# Shaping a minibinder for a Lactococcus EIIB protein

The starting design is a 94-residue minibinder that rests three helices against its target, the EIIB component of a Lactococcus PTS transporter.

Starting design: SFKEEFLEFYKNPKVQRYLKLAERLDYLMKRFKKLAKEKGVVSEEYKRIYDKADKLEDKFSDAANNGEAIEKIEEFEKELKEILEEMEEFLKRN

Target: MLQIGLFCTTSLSGTILIGLLKEKIKDFEKEIKVMSFPLSEVLMVGKDCDCILLSPQARFNYQKIKKEFSDEKLIMIPAEDFVSDDVSRIAEAIKAKLK

Predicted starting complex, target first:
């Protein structure tokens, strides 16, 4: 089972995004669990994730977060994609990281 | 330590409030850009509001990188709320 963590500041936008992503990646060859966490927890919880999704609000500290994790785990979500009904770009980025 | 500075930033209630407002701005910015694209012409009012938002983004990012964001957070929040108000009024009229 692969763990995807979404690290964001609001639960509503994160909940909607998780639902859309689960549907888009349900056919992935491995079982995936997608959960959201507060941004303050990324340095701790992110260590247990196979893929780390950073909400746009992490952009102000992205360079510092990059120092703690492999680029192969990190996806910095652009604001335009985070507020979109179309999660295709995020889903493709996840699939590329999980290969 | 970096971990302590990171936690201080994201756990600070005023920073959390600012970041929630910034997320609302990101949401409105998508509608703002969509409206401009549909009309095919950008007004001086559109350009002014967009430039204010872009400038605030740069200022806050610099302050966060320099460890100064919490010190200036009330000033940043005031500016952000003004931009949100202007953008919301613009979207209502257009």
């Amino acid at each position: 089972m692969l763990q995807i963590g979404l690290f964001c500041t609001t639960s509503l936008s994160g909940t909607i995004l998780i639902g859309l992503l689960k549907e888009k990646i349900k056919d992935f060859e491995k079982e995936i669990k997608v959960m959201s966490f507060p941004l303050s927890e990324v340095l701790m919880v992110g260590k247990d994730c196979d893929c780390i999704l950073l909400s746009p609000q992490a952009r102000f500290n992205y360079q510092k977060i990059k120092k703690e994790f492999s680029d192969e785990k990190l996806i910095m979500i652009p604001a335009e994609d985070f507020v979109s009904d179309d999660v295709s770009r995020i889903a493709e980025a996840i699939k590329a990281k999980l290969k | 330590s970096f971990k302590e500075e990171f936690l201080e930033f994201y756990k600070n209630p005023k920073v959390q409030r600012y970041l929630k407002l910034a997320e609302r701005l990101d949401y409105l910015m998508k509608r703002f850009k969509k409206l401009a694209k549909e009309k095919g012409v950008v007004s001086e009012e559109y350009k002014r509001i967009y430039d204010k938002a872009d400038k605030l983004e740069d200022k806050f990012s610099d302050a966060a990188n320099n460890g100064e964001a919490i010190e200036k957070i009330e000033e940043f929040e005031k500016e952000l709320k003004e931009i949100l108000e202007e953008m919301e009024e613009f979207l209502k009229r257009n």

Binder helix 1 covers a largely hydrophobic patch around target L39, L43 and I65, while helices 2 and 3 meet target R59 and F60. All structures and binding effects here are model predictions, and experiments might disagree. Each candidate is compared with the reference, the best design so far. Residues belong to the binder unless marked as the target's.

## Y10→E/E23→G

Q: Y10 lies against target L39 and S40 and hydrogen-bonds to target N61 and the target Q57 backbone. E23 hydrogen-bonds to target S13. In which direction does Y10→E/E23→G push binding?

A: Sharply downward, in the prediction. No reliable pose emerges, plausibly because glutamate cannot replace the ring and glycine destabilizes helices.

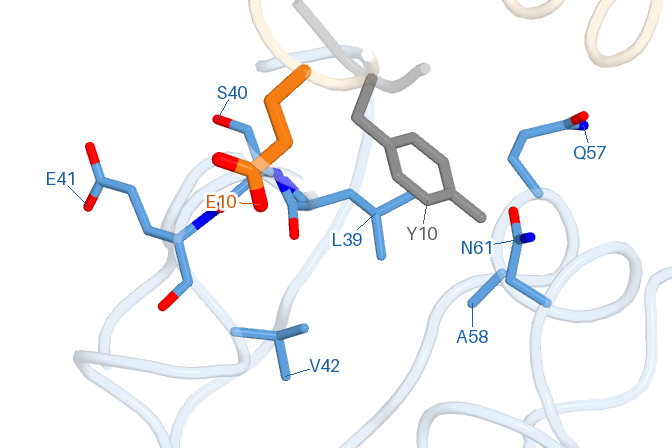
Y10→E overlaid on the reference pose, with the old side chain gray, the new orange, and target residues including L39, Q57 and N61 blue. Each close-up shows one of several predicted models, with close polar atoms joined by dashes; the discussion ignores those that don't recur across predictions.

## F6→H/D26→I

Q: F6 sits in the hydrophobic patch, and D26 forms a salt bridge with target R59. Does F6→H/D26→I help or hurt?

A: It hurts predicted binding badly. The pose becomes uncertain, perhaps because histidine is too polar for the patch and isoleucine offers no charge.

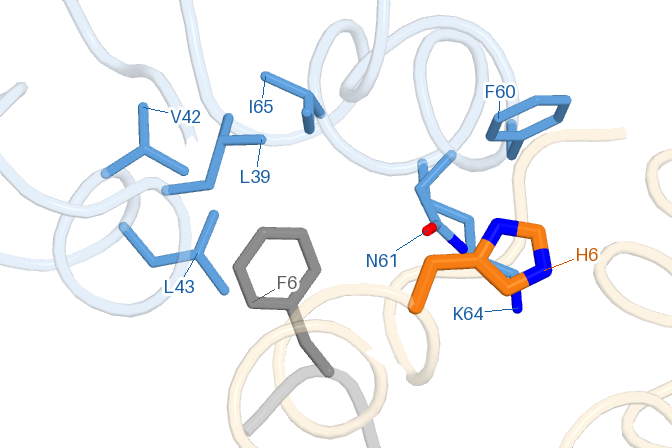
F6→H overlaid on the reference pose, near target L39, L43 and I65.

## Y10→D/D26→F

Q: Y10 hydrogen-bonds to target Q57 and N61, while D26 meets target R59 and A79. Does Y10→D/D26→F weaken the interaction?

A: Yes, the modelled interaction weakens greatly, leaving no dependable pose. Aspartate probably lacks tyrosine's reach, and phenylalanine cannot form a salt bridge.

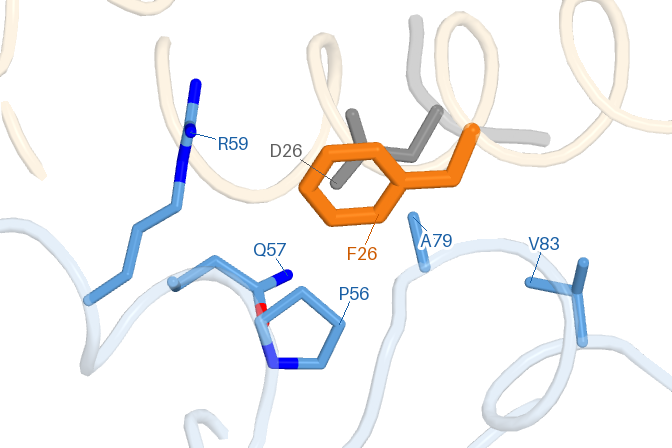
D26→F near target R59, A79 and V83.

## F6→L/K30→P

Q: F6 touches target L39, S40, V42, L43 and I65, and K30 on helix 2 touches target V83. Is F6→L/K30→P an improvement or a regression?

A: A large predicted improvement, and it becomes the reference. L6 contacts target L43 and N61, P30 has no lasting partner, and E5 gains a salt bridge to target K64. Helix 2 releases target S13 and V83. Leucine may seat helix 1 better, or proline may reshape helix 2; their effects cannot be separated.

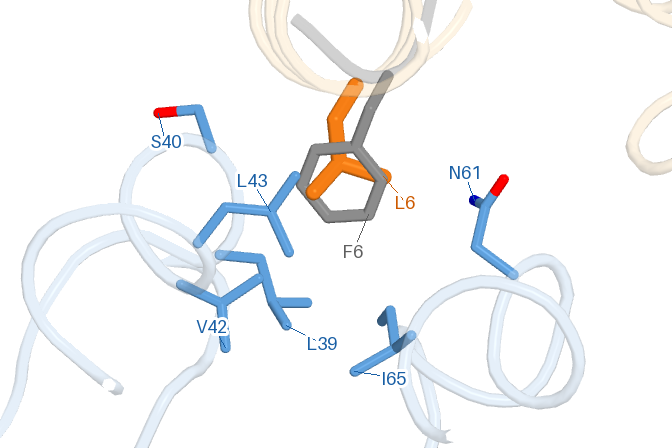
F6→L near target L43, N61 and I65.

## F9→Y/Y10→E

Q: F9 grazes target N61, to which Y10 hydrogen-bonds. Which way does F9→Y/Y10→E push binding?

A: Steeply downward, as computed. The binder finds no convincing placement, possibly because a carboxylate is costly to bury beside target L39.

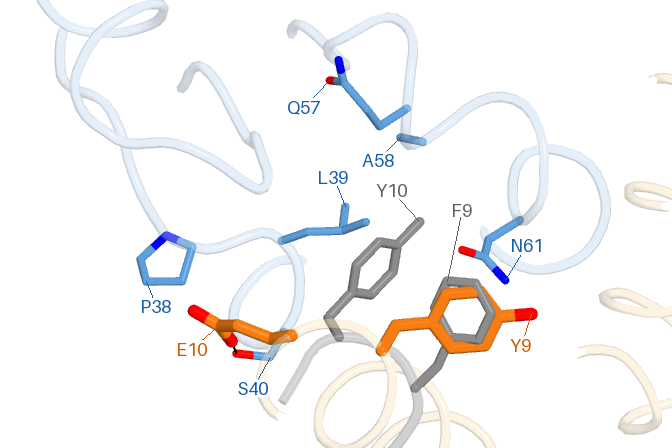
F9→Y/Y10→E near target L39, Q57 and N61.

## F2→L/K3→H

Q: At the start of helix 1, F2 contacts target L43, K64, I65 and E68, and K3 contacts target M44. Does F2→L/K3→H help or hurt?

A: It helps predicted binding, and both replacements carry forward. L2 keeps those partners except target I65, H3 still meets target M44, and A64 gains a backbone hydrogen bond to target K64. More compact side chains may let the binder settle better.

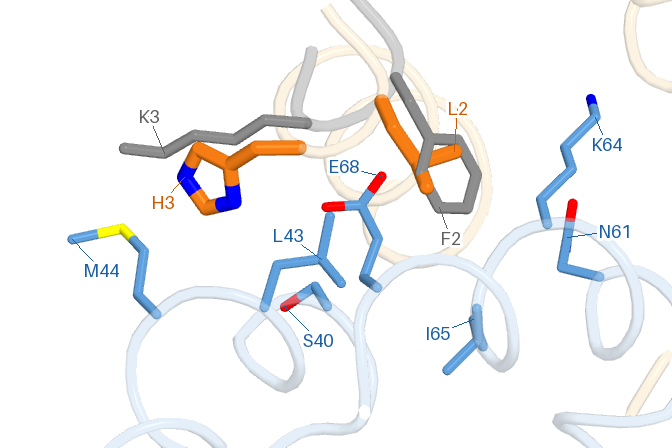
F2→L/K3→H near target L43, M44 and K64.

## E57→Y/S61→W

Q: On helix 3, E57 forms a salt bridge with target R59 and leans on target F60, which S61 only brushes. Does E57→Y/S61→W weaken the interaction?

A: Yes, severely in the model. W61 rests on target F60, but Y57 hardly reaches target R59, and the backbone bonds from A64 and N65 to target K64 disappear. Added bulk apparently cannot repay the lost polar contacts.

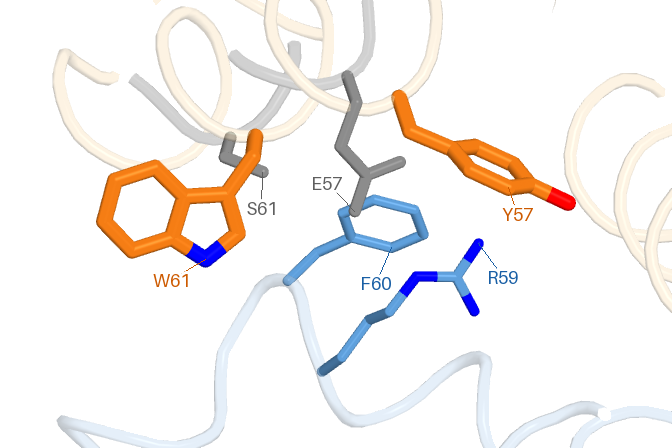
E57→Y/S61→W beside target R59 and F60.

## K11→S/N65→W

Q: K11 touches target S40, and N65 makes a backbone hydrogen bond to target K64. Is K11→S/N65→W an improvement or a regression?

A: Neither; predicted binding is on par, and the reference stays. S11 loses steady contact, while W65 keeps the bond and also lies against target K64. These changes may be minor or may cancel.

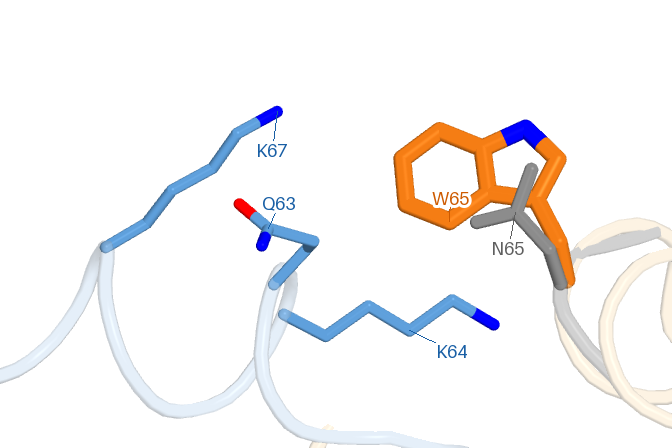
N65→W near target Q63, K64 and K67.

## L6→E/L19→M

Q: L6 contacts target L43, N61 and I65, and L19 on helix 2 contacts target Q57 and F60. In which direction does L6→E/L19→M move binding?

A: Far downward in the prediction, with no trustworthy pose. Charge in the hydrophobic patch is the likelier cause, though methionine may contribute.

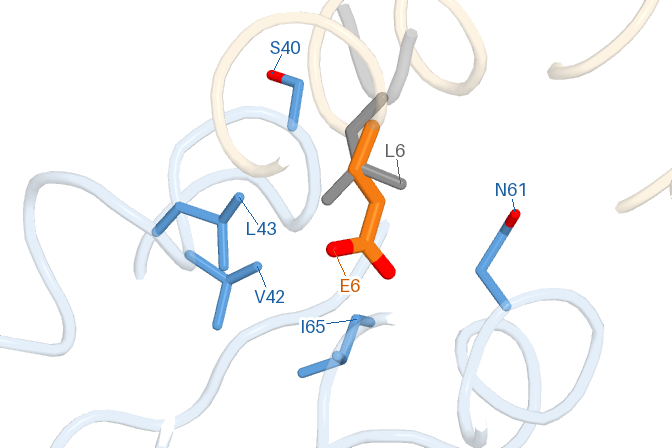
L6→E overlaid on the reference pose, near target L43, N61 and I65.

## L7→V/A22→I

Q: L7 skims target S40, and A22 on helix 2 has no consistent target partner. Does L7→V/A22→I help or hurt?

A: It helps computed binding, giving a new reference. V7 only brushes target S40 and E41, whereas I22 reaches target F60. Extra hydrophobic cover for that ring is a plausible reason, although neither replacement is tested alone.

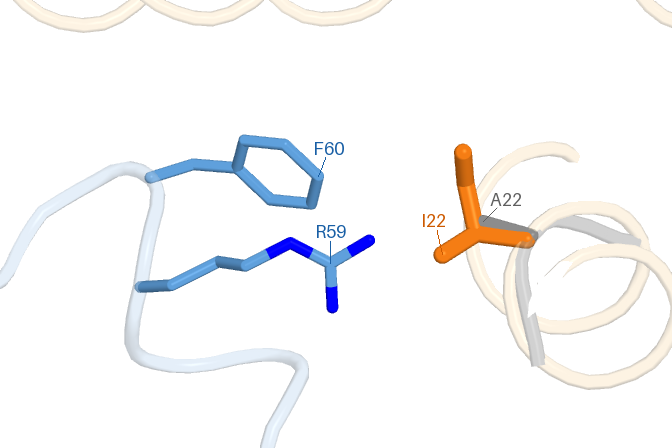
A22→I beside target R59 and F60.

## L19→F/F60→Y

Q: L19 and the binder's own F60 both touch target F60, and L19 also meets target Q57. Does L19→F/F60→Y weaken the interaction?

A: Yes, a large loss is predicted. Both positions keep their partners, but contacts shift elsewhere: L6 leaves target I65 and N65 loses its bond to target K64. The larger side chains may crowd the target's ring and displace the binder.

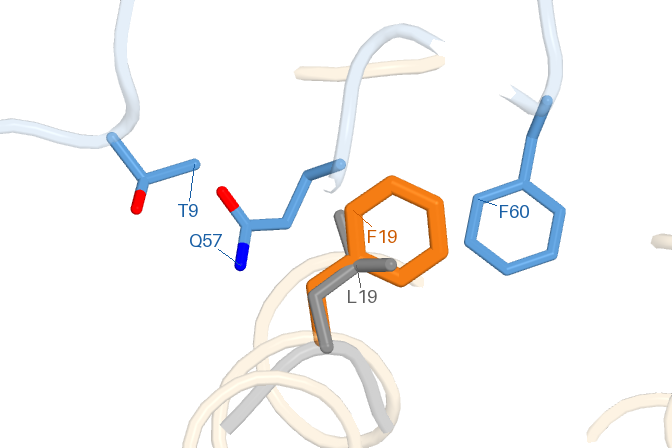
L19→F near target T9, Q57 and F60.

## H3→Q/F9→I

Q: H3 rests on target L43 and M44, and F9 grazes target N61. Does H3→Q/F9→I improve on the reference or fall behind?

A: It falls far behind in predicted binding. Q3 trades its packing for a hydrogen bond to the target S40 backbone, I9 remains marginal, and I22 leaves target F60. The lost nonpolar contact may outweigh the new bond.

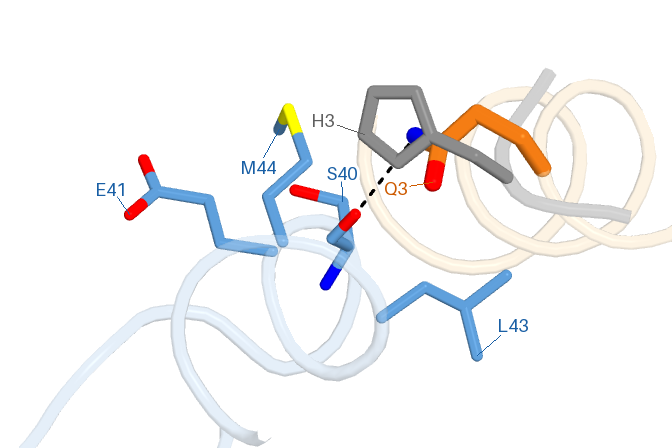
H3→Q near target S40, L43 and M44.

## L2→I/E5→D

Q: L2 contacts target L43, K64 and E68, and E5 pairs its charge with target K64. Which way does L2→I/E5→D push binding?

A: Nowhere; predicted binding stays about level, and the reference stands. I2 keeps the same partners, while the shorter D5 scarcely reaches target K64, suggesting that this salt bridge is dispensable.

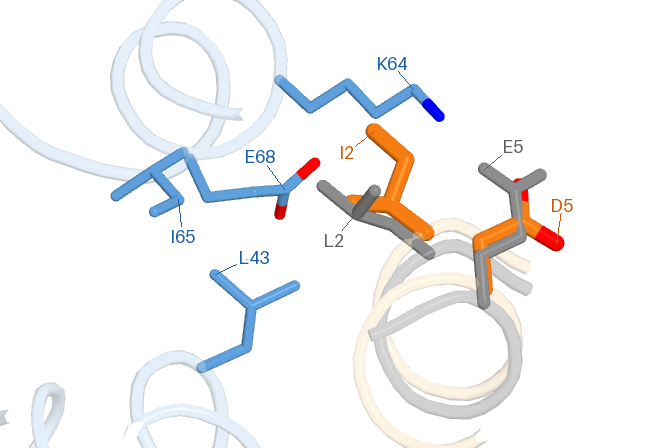
L2→I/E5→D near target L43, K64 and E68.

## D26→N/A64→W

Q: D26 pairs with target R59 and touches target A79, while A64 meets target F60 and K64. Does D26→N/A64→W help or hurt?

A: It hurts greatly in the model. N26 keeps target A79 but loses the salt bridge, and W64 swaps its contacts for a hydrogen bond to target N61. Lost charge, excess bulk or both could be responsible.

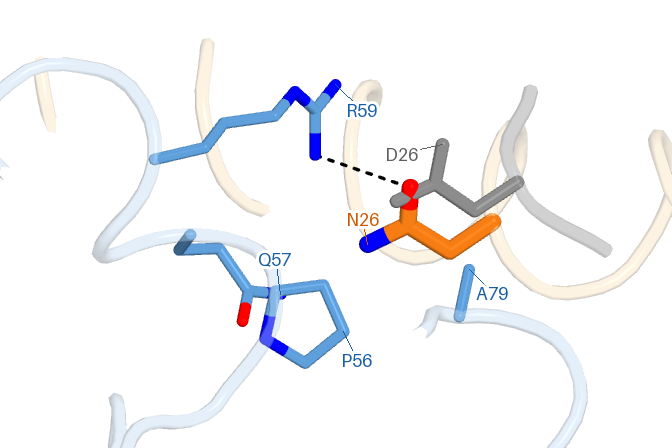
D26→N near target R59 and A79.

## Y10→E/Y18→F

Q: Y10 spans target T9, L39, S40, Q57 and N61, while Y18 has no regular target contact. Does Y10→E/Y18→F weaken the interaction?

A: Yes, the expected loss is large. E10 hydrogen-bonds only to target S40, F18 stays off the interface, and L6 leaves target L43. Glutamate seems unable to bridge the surfaces that tyrosine joins.

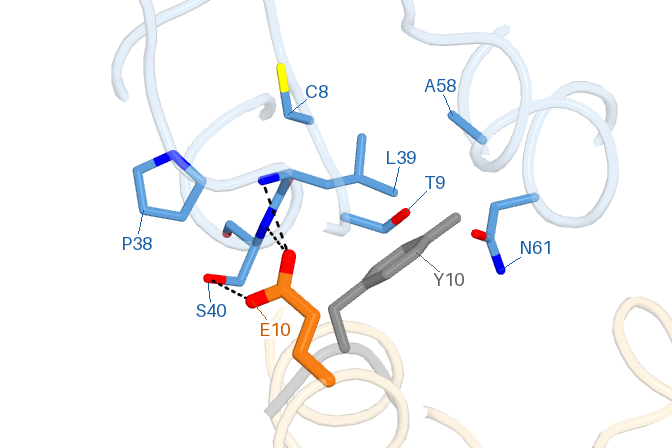
Y10→E near target T9, L39, S40 and N61.

## L6→M/Y10→V

Q: L6 touches target L43, N61 and I65, and Y10 hydrogen-bonds to target Q57 and N61. Is L6→M/Y10→V an improvement or a regression?

A: A major predicted regression. M6 additionally reaches target L39 and V42, while V10 touches target L39 and S40 without tyrosine's hydrogen bonds. Hydrophobic contact alone appears insufficient here.

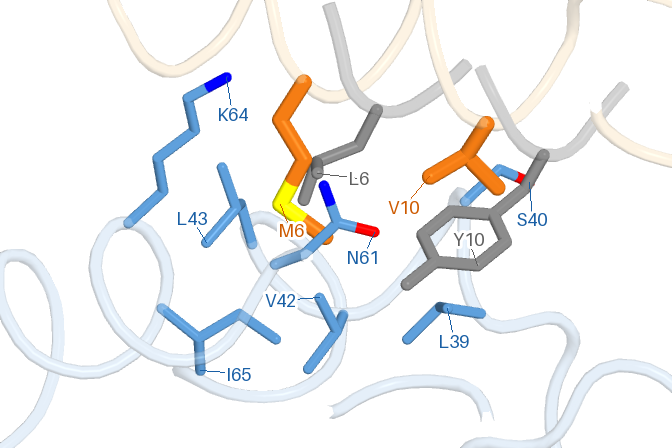
L6→M/Y10→V near target L39, V42, L43 and N61.

## L6→I/F9→L

Q: L6 lies among target L43, N61 and I65, and F9 brushes target N61. In which direction does L6→I/F9→L push binding?

A: Strongly downward, as modelled. I6 contacts target S40, V42 and L43, L9 still only skims target N61, and Y10 leaves target T9. Isoleucine's branching near the backbone may fit poorly, or the F9 ring may provide structural support.

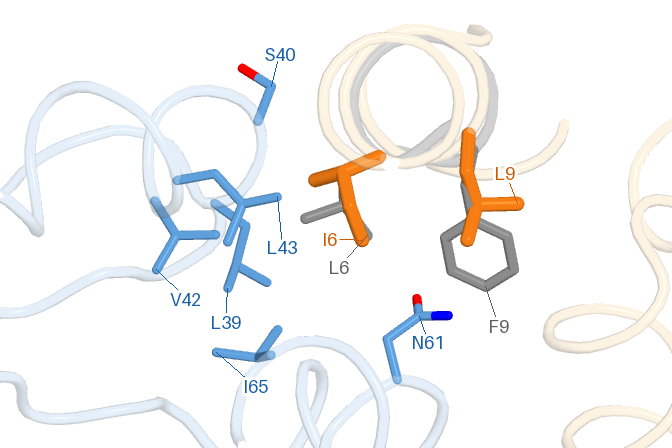
L6→I/F9→L near target V42, L43 and N61.

## Y10→R/E23→M

Q: Y10 combines packing around target L39 with hydrogen bonds to target Q57 and N61, and E23 touches target T10. Does Y10→R/E23→M help or hurt?

A: It hurts predicted binding severely, and no clear pose remains. Flexible, charged arginine is probably a poor substitute for the ring, though methionine's share is unknown.

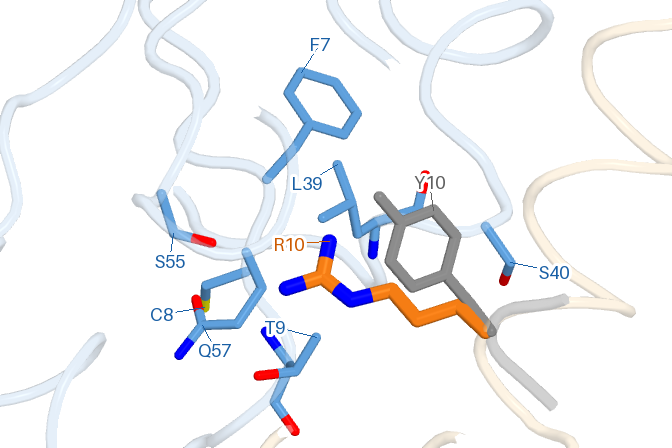
Y10→R overlaid on the reference pose, near target T9, L39 and Q57.

## What the predictions favor

The best design carries F2→L/K3→H/F6→L/L7→V/A22→I/K30→P. It has a confidently modelled interface and is predicted to bind far better than the start.

Final design: SLHEELVEFYKNPKVQRYLKLIERLDYLMPRFKKLAKEKGVVSEEYKRIYDKADKLEDKFSDAANNGEAIEKIEEFEKELKEILEEMEEFLKRN

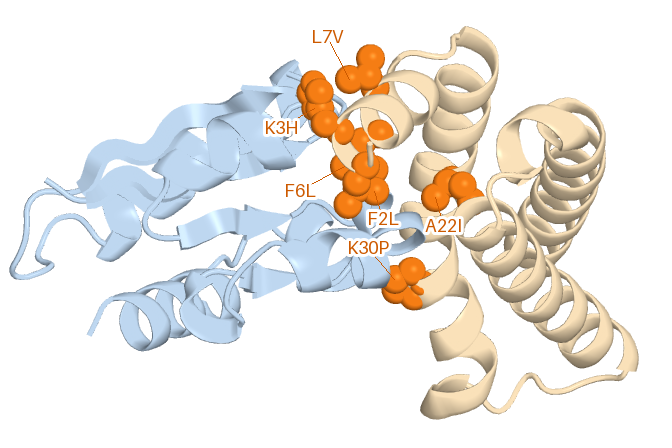
The final complex, with the target pale blue, the binder pale orange and side chains that differ from the start as orange spheres.

On helix 1, the predictions favor tyrosine at position 10, whose ring packs while it hydrogen-bonds to target Q57 and N61. Around target L43 they favor moderate size: leucine at 6, leucine or isoleucine at 2, and histidine at 3. F9 seems worth keeping despite its light contact.

On helices 2 and 3, they favor surrounding target F60 with nonpolar L19, I22, F60 and A64, and pairing target R59 with acidic D26 and E57. Positions 5, 11 and 65 appear more tolerant.

Because replacements come in pairs, these preferences are inferences. The predictions argue against replacing Y10, putting polar or charged residues at 6, removing either acid beside target R59, and crowding target F60 with larger aromatics.